# Mutations in a minibinder against an Actinomyces Clp amino terminal domain-containing protein

The target is the Clp amino terminal domain-containing protein, a pathogenicity island component from Actinomyces.

Target sequence: MAGMDESAKTVLKDARAVARERGARNAEPLDVFVAALRTSPEVEALVGKPHQLSWEELAKEAAADTPRRGLGRLLPRPVGFDDRAKAASMRAVALAVDSDVSARHLAAAALEQDDARLNEYLVVRGTSWNRLVEILVS

Starting minibinder sequence: MSKAERKLAKMKPQVKDFTDEEFIQFAKNKLEQNAPAILAGDKAAIQQIGDILFELFLEVLSNRKS

All structures here are computed rather than measured, so every effect on binding is a prediction.

Trial 1. With Q47Y/F54M/S62F installed in helix 3, the binder is predicted to be far inferior to the template (the best design so far, initially the starting sequence). In the template, Phe54 rests against target Phe81, Lys86 and Ser89, Ser62 has a backbone hydrogen bond with target Lys9, and Gln47 grazes target Asp83 and Lys86. The variant cannot be placed reliably. Losing the ring at 54 may matter, but the three effects are not separated.

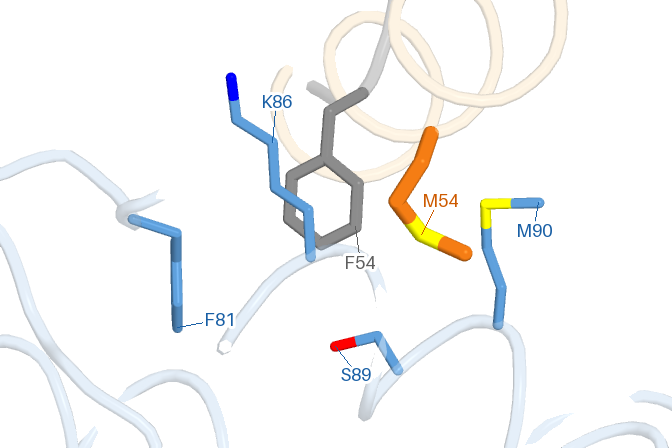
F54M with target Phe81, Lys86, Ser89 and Met90, showing the old side chain in gray, the new one in orange and target residues in blue. Dashes in these pictures mark polar contacts in a single prediction; only those that persist from model to model count as bonds in the text.

Trial 2. E5Q/E55H/L58V makes predicted binding much weaker. Beforehand, binder Glu5 in helix 1 lies against target Pro78, while in helix 3 Glu55 forms a salt bridge with target Arg16 and Leu58 brushes target Met4, Leu12, Arg16 and Phe81. No dependable complex emerges afterward. A mostly neutral histidine and a shorter valine could each weaken the grip of helix 3.

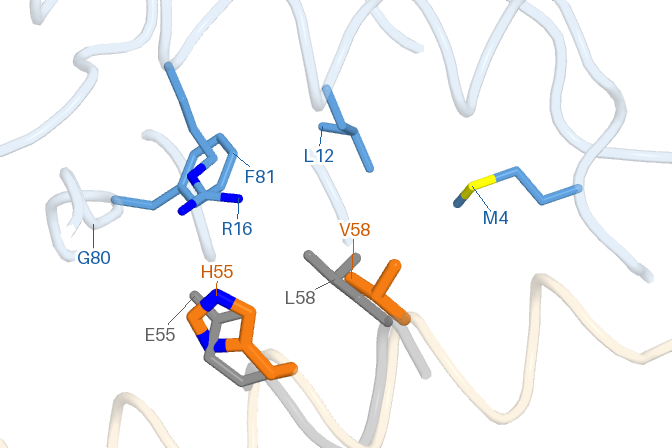
L58V and E55H with target Met4, Leu12, Arg16 and Phe81.

Trial 3. Introduced into the template, F18I produces a large loss in predicted binding. Binder Phe18 is a loop residue with no persistent target contact, yet the variant's placement becomes uncertain. Contacts do not explain this; the ring may support the binder's own fold.

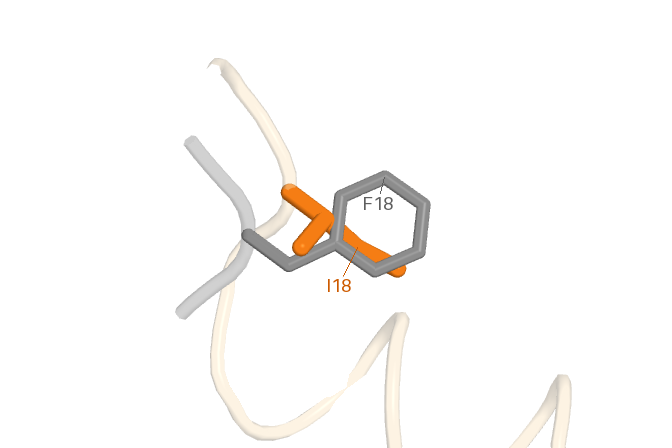
F18I, with no target residue near enough to draw.

Trial 4. Computationally, the binder carrying E5K/A37K/I52D binds less favorably than the template. The charge reverses at binder Glu5, which meets target Pro78, and charges replace Ala37 in helix 2 and Ile52 in helix 3, both off the interface. The binding mode is unresolved, perhaps because charging these nonpolar sites disturbs the helices.

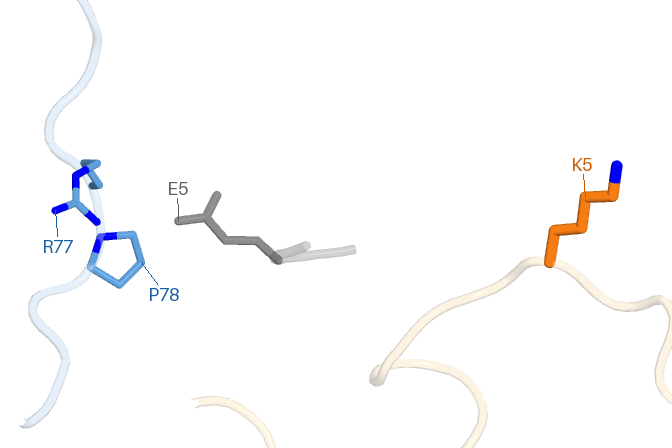
E5K, overlaid on the template's pose, with target Arg77 and Pro78.

Trial 5. Introducing E5Y/K7Q/S62W gives an improvement in predicted binding. In helix 3, Trp62 keeps the backbone hydrogen bond with target Lys9 and adds packing against target Met4, Lys9 and Lys13, while binder Leu58 settles onto target Phe81. In helix 1, Tyr5 retains the contact with target Pro78, and position 7 stays off the interface. The broad indole suits methionine and the nonpolar stems of lysines, a plausible but unisolated source of the gain. This variant becomes the template.

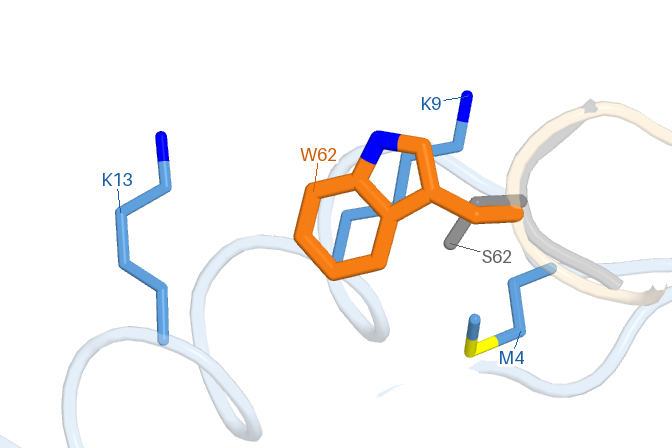
S62W with target Met4, Lys9 and Lys13.

Trial 6. With F57L/W62D/R64T installed, the design is expected to be a far poorer binder. In the template, Phe57 of helix 3 contacts target Met90, Trp62 covers target Met4, Lys9 and Lys13, and loop residue Arg64 lies along target Met1 and Gly3. The variant has no well-defined position. All three replacements are smaller, and any attraction of aspartate to the lysines apparently fails to compensate.

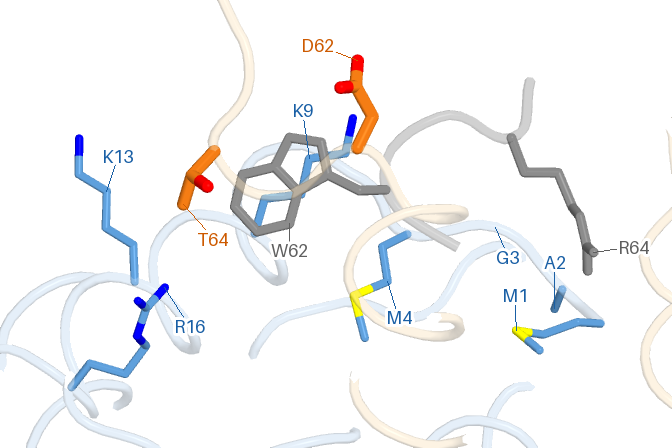
W62D and R64T with target Met1, Gly3, Met4, Lys9 and Lys13.

Trial 7. D51Q/F54S/R64I makes modeled binding much weaker. Target Lys86 ordinarily forms a salt bridge with binder Asp51 and packs against Phe54, one turn along helix 3. The mutations remove both the charge and the ring, along with the arginine beside target Met1 and Gly3. These losses may together explain why no reliable arrangement is found.

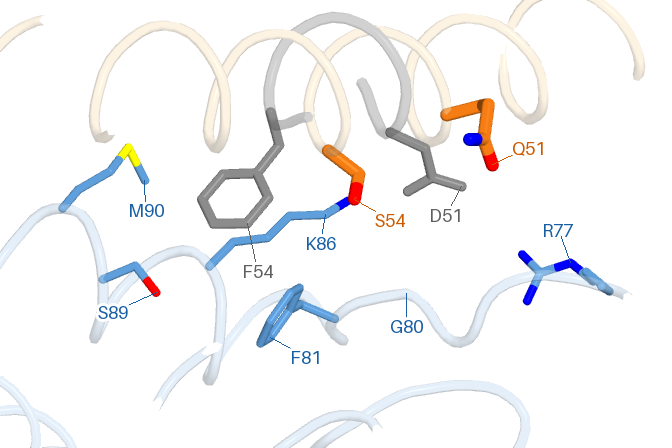
F54S and D51Q, overlaid on the template's pose, with target Phe81, Lys86 and Ser89.

Trial 8. Introduced into the template, F54N/L61Q/W62F produces a large computed loss in binding. Binder Leu61, in helix 3, packs against target Met4, and their backbones share a hydrogen bond. The new contacts cannot be assigned, but polar amides at 54 and 61 probably suit target Phe81 and Met4 poorly, and the smaller ring at 62 offers less surface.

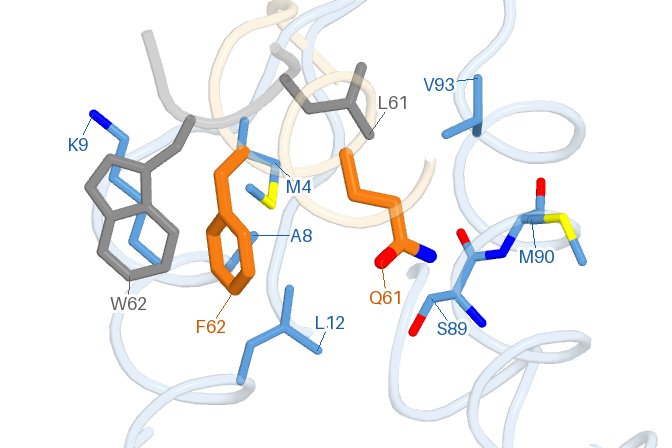
L61Q and W62F, overlaid on the template's pose, with target Met4, Lys9, Leu12 and Val93.

Trial 9. Computationally, the binder carrying S66Y binds less well than the template. Ser66, the binder's last residue, hydrogen bonds to target Asp100; with tyrosine, the complex is uncertain. Tyrosine keeps a hydroxyl but holds it much farther out on a rigid ring, which may spoil that bond's geometry.

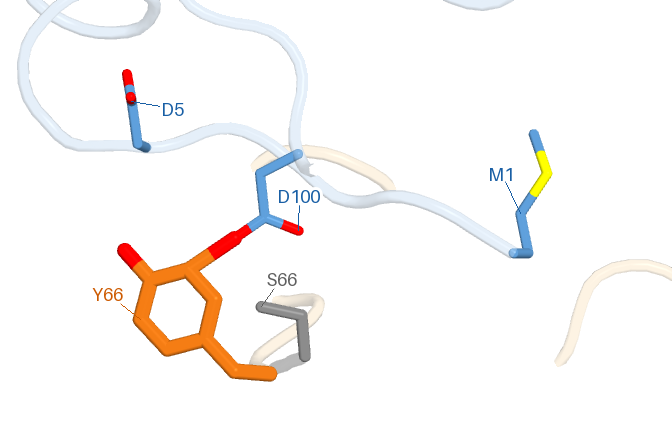
S66Y with target Met1, Asp5 and Asp100.

Trial 10. Introducing F57W yields an improvement in predicted binding. Where binder Phe57 meets only target Met90, Trp57 spans Ser89, Met90 and Val93, suggesting that the larger ring better covers this largely nonpolar stretch of target helix. Elsewhere, binder Gln47 gains a hydrogen bond to target Asp83, and binder Asp20 loses contact with target Met1. F57W joins the template.

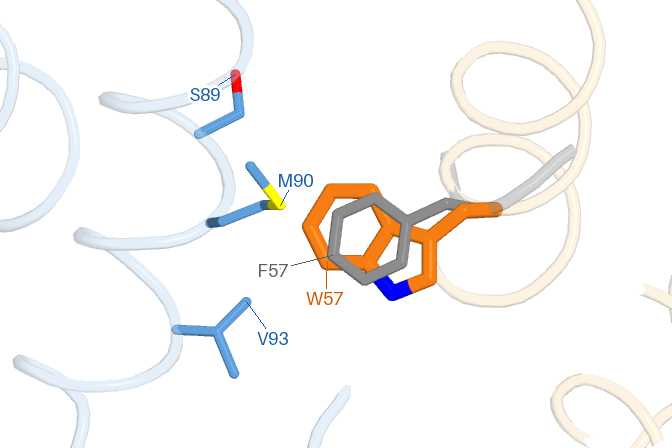
F57W with target Ser89, Met90 and Val93.

Trial 11. With Q14M/D17S/F26E installed, the binder is predicted to be far inferior. These positions, in helix 1, the following loop and helix 2, make no lasting target contact before or after. The hydrogen bond from binder Gln47 to target Asp83 disappears, but seems too small an explanation. A charge in place of Phe26 may disrupt the binder's internal packing.

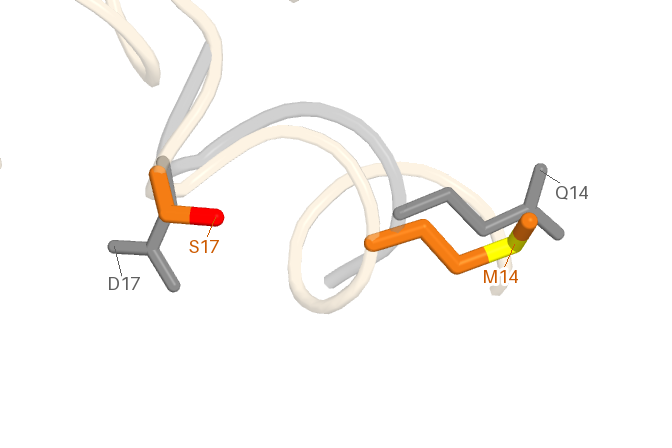
Q14M and D17S, with no target residue near enough to draw.

Trial 12. F18I/F23Y/E32N makes predicted binding weaker. Binder Ile18 now grazes target Met1, positions 23 and 32 in helix 2 remain off the interface, and Gln47 again loses its bond to target Asp83. Both variants containing F18I fare poorly, consistent with a structural role for Phe18, although the other mutations may contribute here.

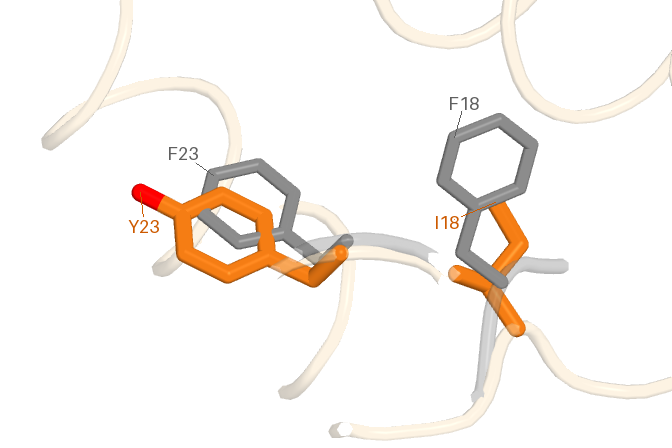
F18I and F23Y, with no target residue near enough to draw.

Trial 13. Introduced into the template, Y5V/D51P/W62V produces a large loss in expected binding. In the current template, Tyr5 leans on target Arg77, Asp51 pairs with target Lys86, and Trp62 contacts target Met4 and Lys9. The variant lacks a dependable placement. Valines offer far less surface than these rings, and proline removes a charge and may distort helix 3.

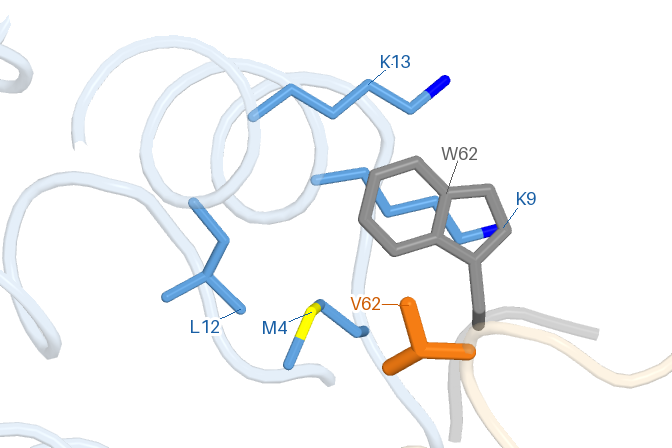
W62V with target Met4, Lys9, Leu12 and Lys13.

Trial 14. Computationally, the binder carrying E55K/L58M/R64M binds far less favorably than the template. Beforehand, binder Glu55 pairs with target Arg16, Leu58 meets target Phe81, and Arg64 lies on target Met1 and Gly3 while hydrogen bonding to the Ala2 backbone. The new interface is unresolved. Lysine would probably repel Arg16, and a methionine side chain cannot donate arginine's hydrogen bond.

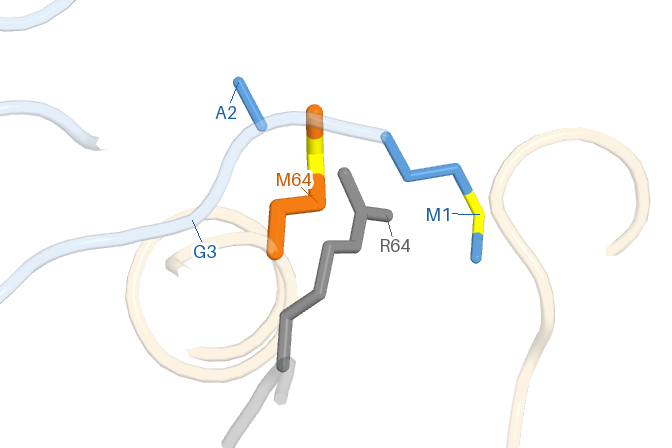
R64M, overlaid on the template's pose, with target Met1, Ala2 and Gly3.

Trial 15. Introducing Q14M gives essentially no shift in predicted binding. Neither side chain at this helix 1 position engages the target, although binder Asp20 regains contact with target Met1. The mutation is not retained. Its neutrality suggests that the loss in trial 11 involves D17S, F26E or both.

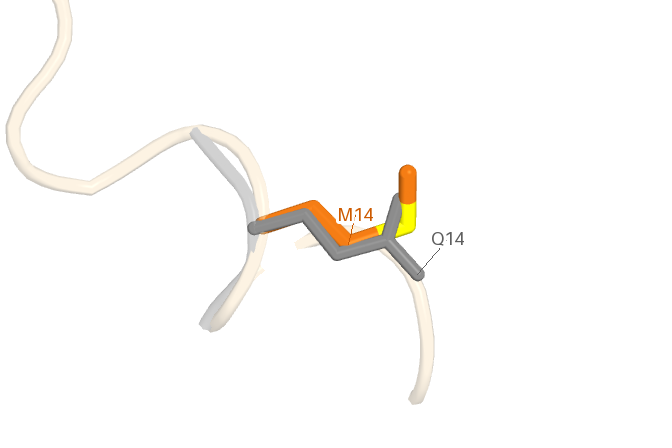
Q14M, with no target residue near enough to draw.

Trial 16. With K28Q/K30Y/K43E installed, the design is predicted to be a superior binder. Positions 28 and 30 in helix 2 and 43 in helix 3 have no sustained target contact in either form, so contacts do not account for the gain. Removing three lysines and adding a glutamate may favor approach to a target face bearing Lys9, Lys13, Arg16 and Lys86, or may stabilize the binder. All three mutations enter the template.

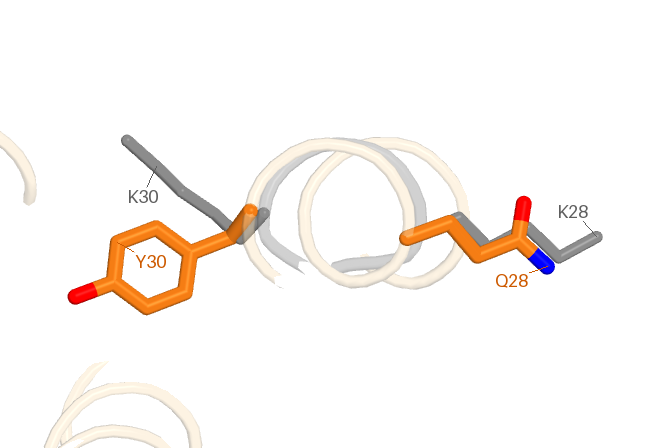
K28Q and K30Y, with no target residue near enough to draw.

Trial 17. L58V makes computed binding much weaker. Binder Leu58 packs against target Phe81, whereas Val58 meets target Leu12 instead. A regained backbone hydrogen bond between binder Leu61 and target Met4 does not compensate. Valine is probably too short to reach Phe81 and is less suited to a helix, which may also contribute to the result of trial 2.

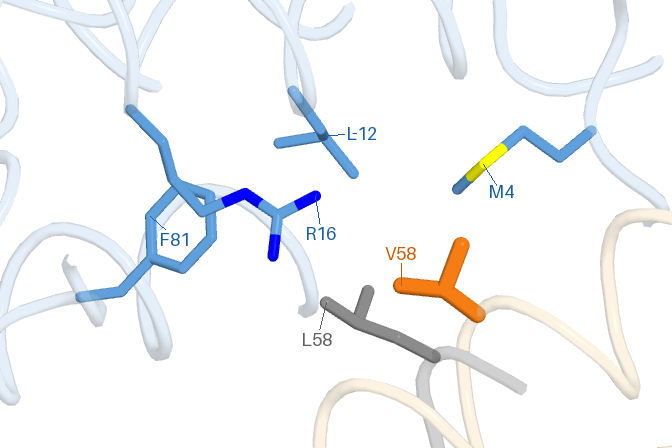
L58V with target Met4, Leu12, Arg16 and Phe81.

Trial 18. Introduced into the template, T19F produces a large loss in predicted binding. Binder Thr19, in the loop before helix 2, rests against target Met1, while the variant cannot be positioned with any certainty. The ring may crowd the target's amino terminus, or the loop may need threonine to cap helix 2.

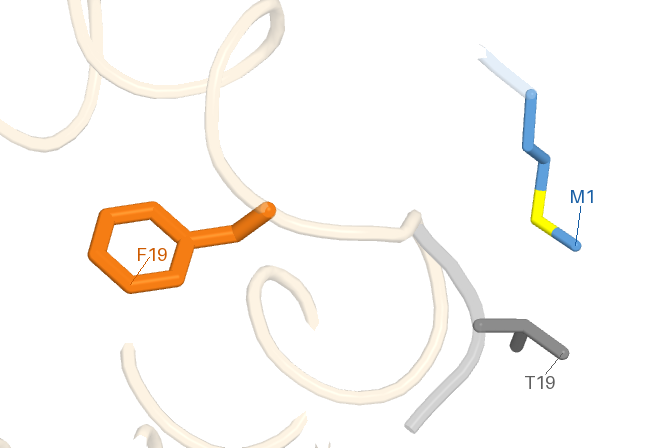
T19F, overlaid on the template's pose, with target Met1.

Trial 19. Computationally, the binder carrying M1L/F54Y/E55D binds far less well than the template. Binder position 1 remains off the interface. Tyr54 keeps contact with target Lys86 and Ser89 and adds a hydrogen bond to the latter, but both it and binder Leu58 lose target Phe81. The shorter Asp55 loses the salt bridge to target Arg16. These losses appear to outweigh the new bond and an added contact between binder Trp62 and target Leu12, though no single mutation can be blamed.

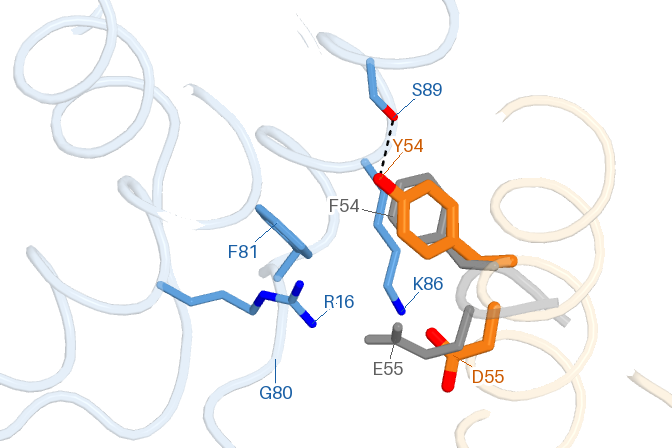
F54Y and E55D with target Arg16, Phe81, Lys86 and Ser89.

The best design is that of trial 16, which carries E5Y/K7Q/K28Q/K30Y/K43E/F57W/S62W and is predicted to bind far better than the starting design, with a confidently modeled interface.

Final sequence: MSKAYRQLAKMKPQVKDFTDEEFIQFAQNYLEQNAPAILAGDEAAIQQIGDILFELWLEVLWNRKS

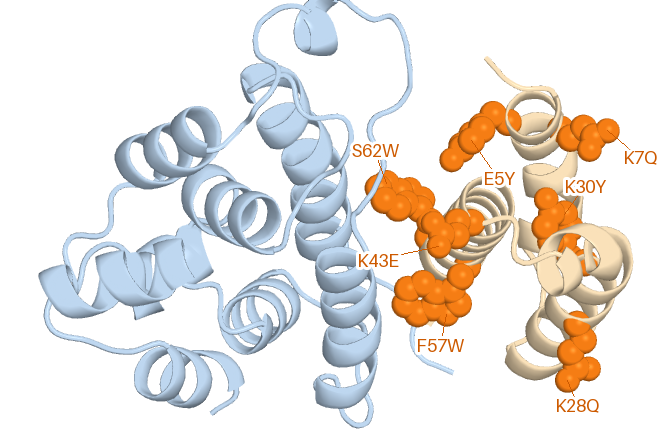
The final complex, with the target in pale blue, the binder in pale orange and side chains that differ from the start as orange spheres.

The predictions favor a binder whose helix 3 presents large nonpolar side chains: Phe54 against target Phe81, Lys86 and Ser89; Trp57 across target Ser89, Met90 and Val93; Leu58 on target Phe81; Leu61 on target Met4; and Trp62 over target Met4, Lys9 and Lys13. Beside them, acidic Asp51 and Glu55 pair with target Lys86 and Arg16. At the edge, binder Thr19, Asp20 and Arg64 hold the target's amino terminus, and the small hydroxyl side chain of Ser66 bonds to target Asp100. Single mutations support the choices at 19, 57, 58 and 66; the others rest on combined mutations or contacts alone. A less positive binder surface may also help.

The predictions disfavor smaller or more polar residues on the nonpolar face, removal, reversal or shortening of the acidic side chains, and bulky rings at 19 or 66. They also caution against replacing Phe18 or placing charges at Phe26 and Ile52, which may support the binder's fold without touching the target.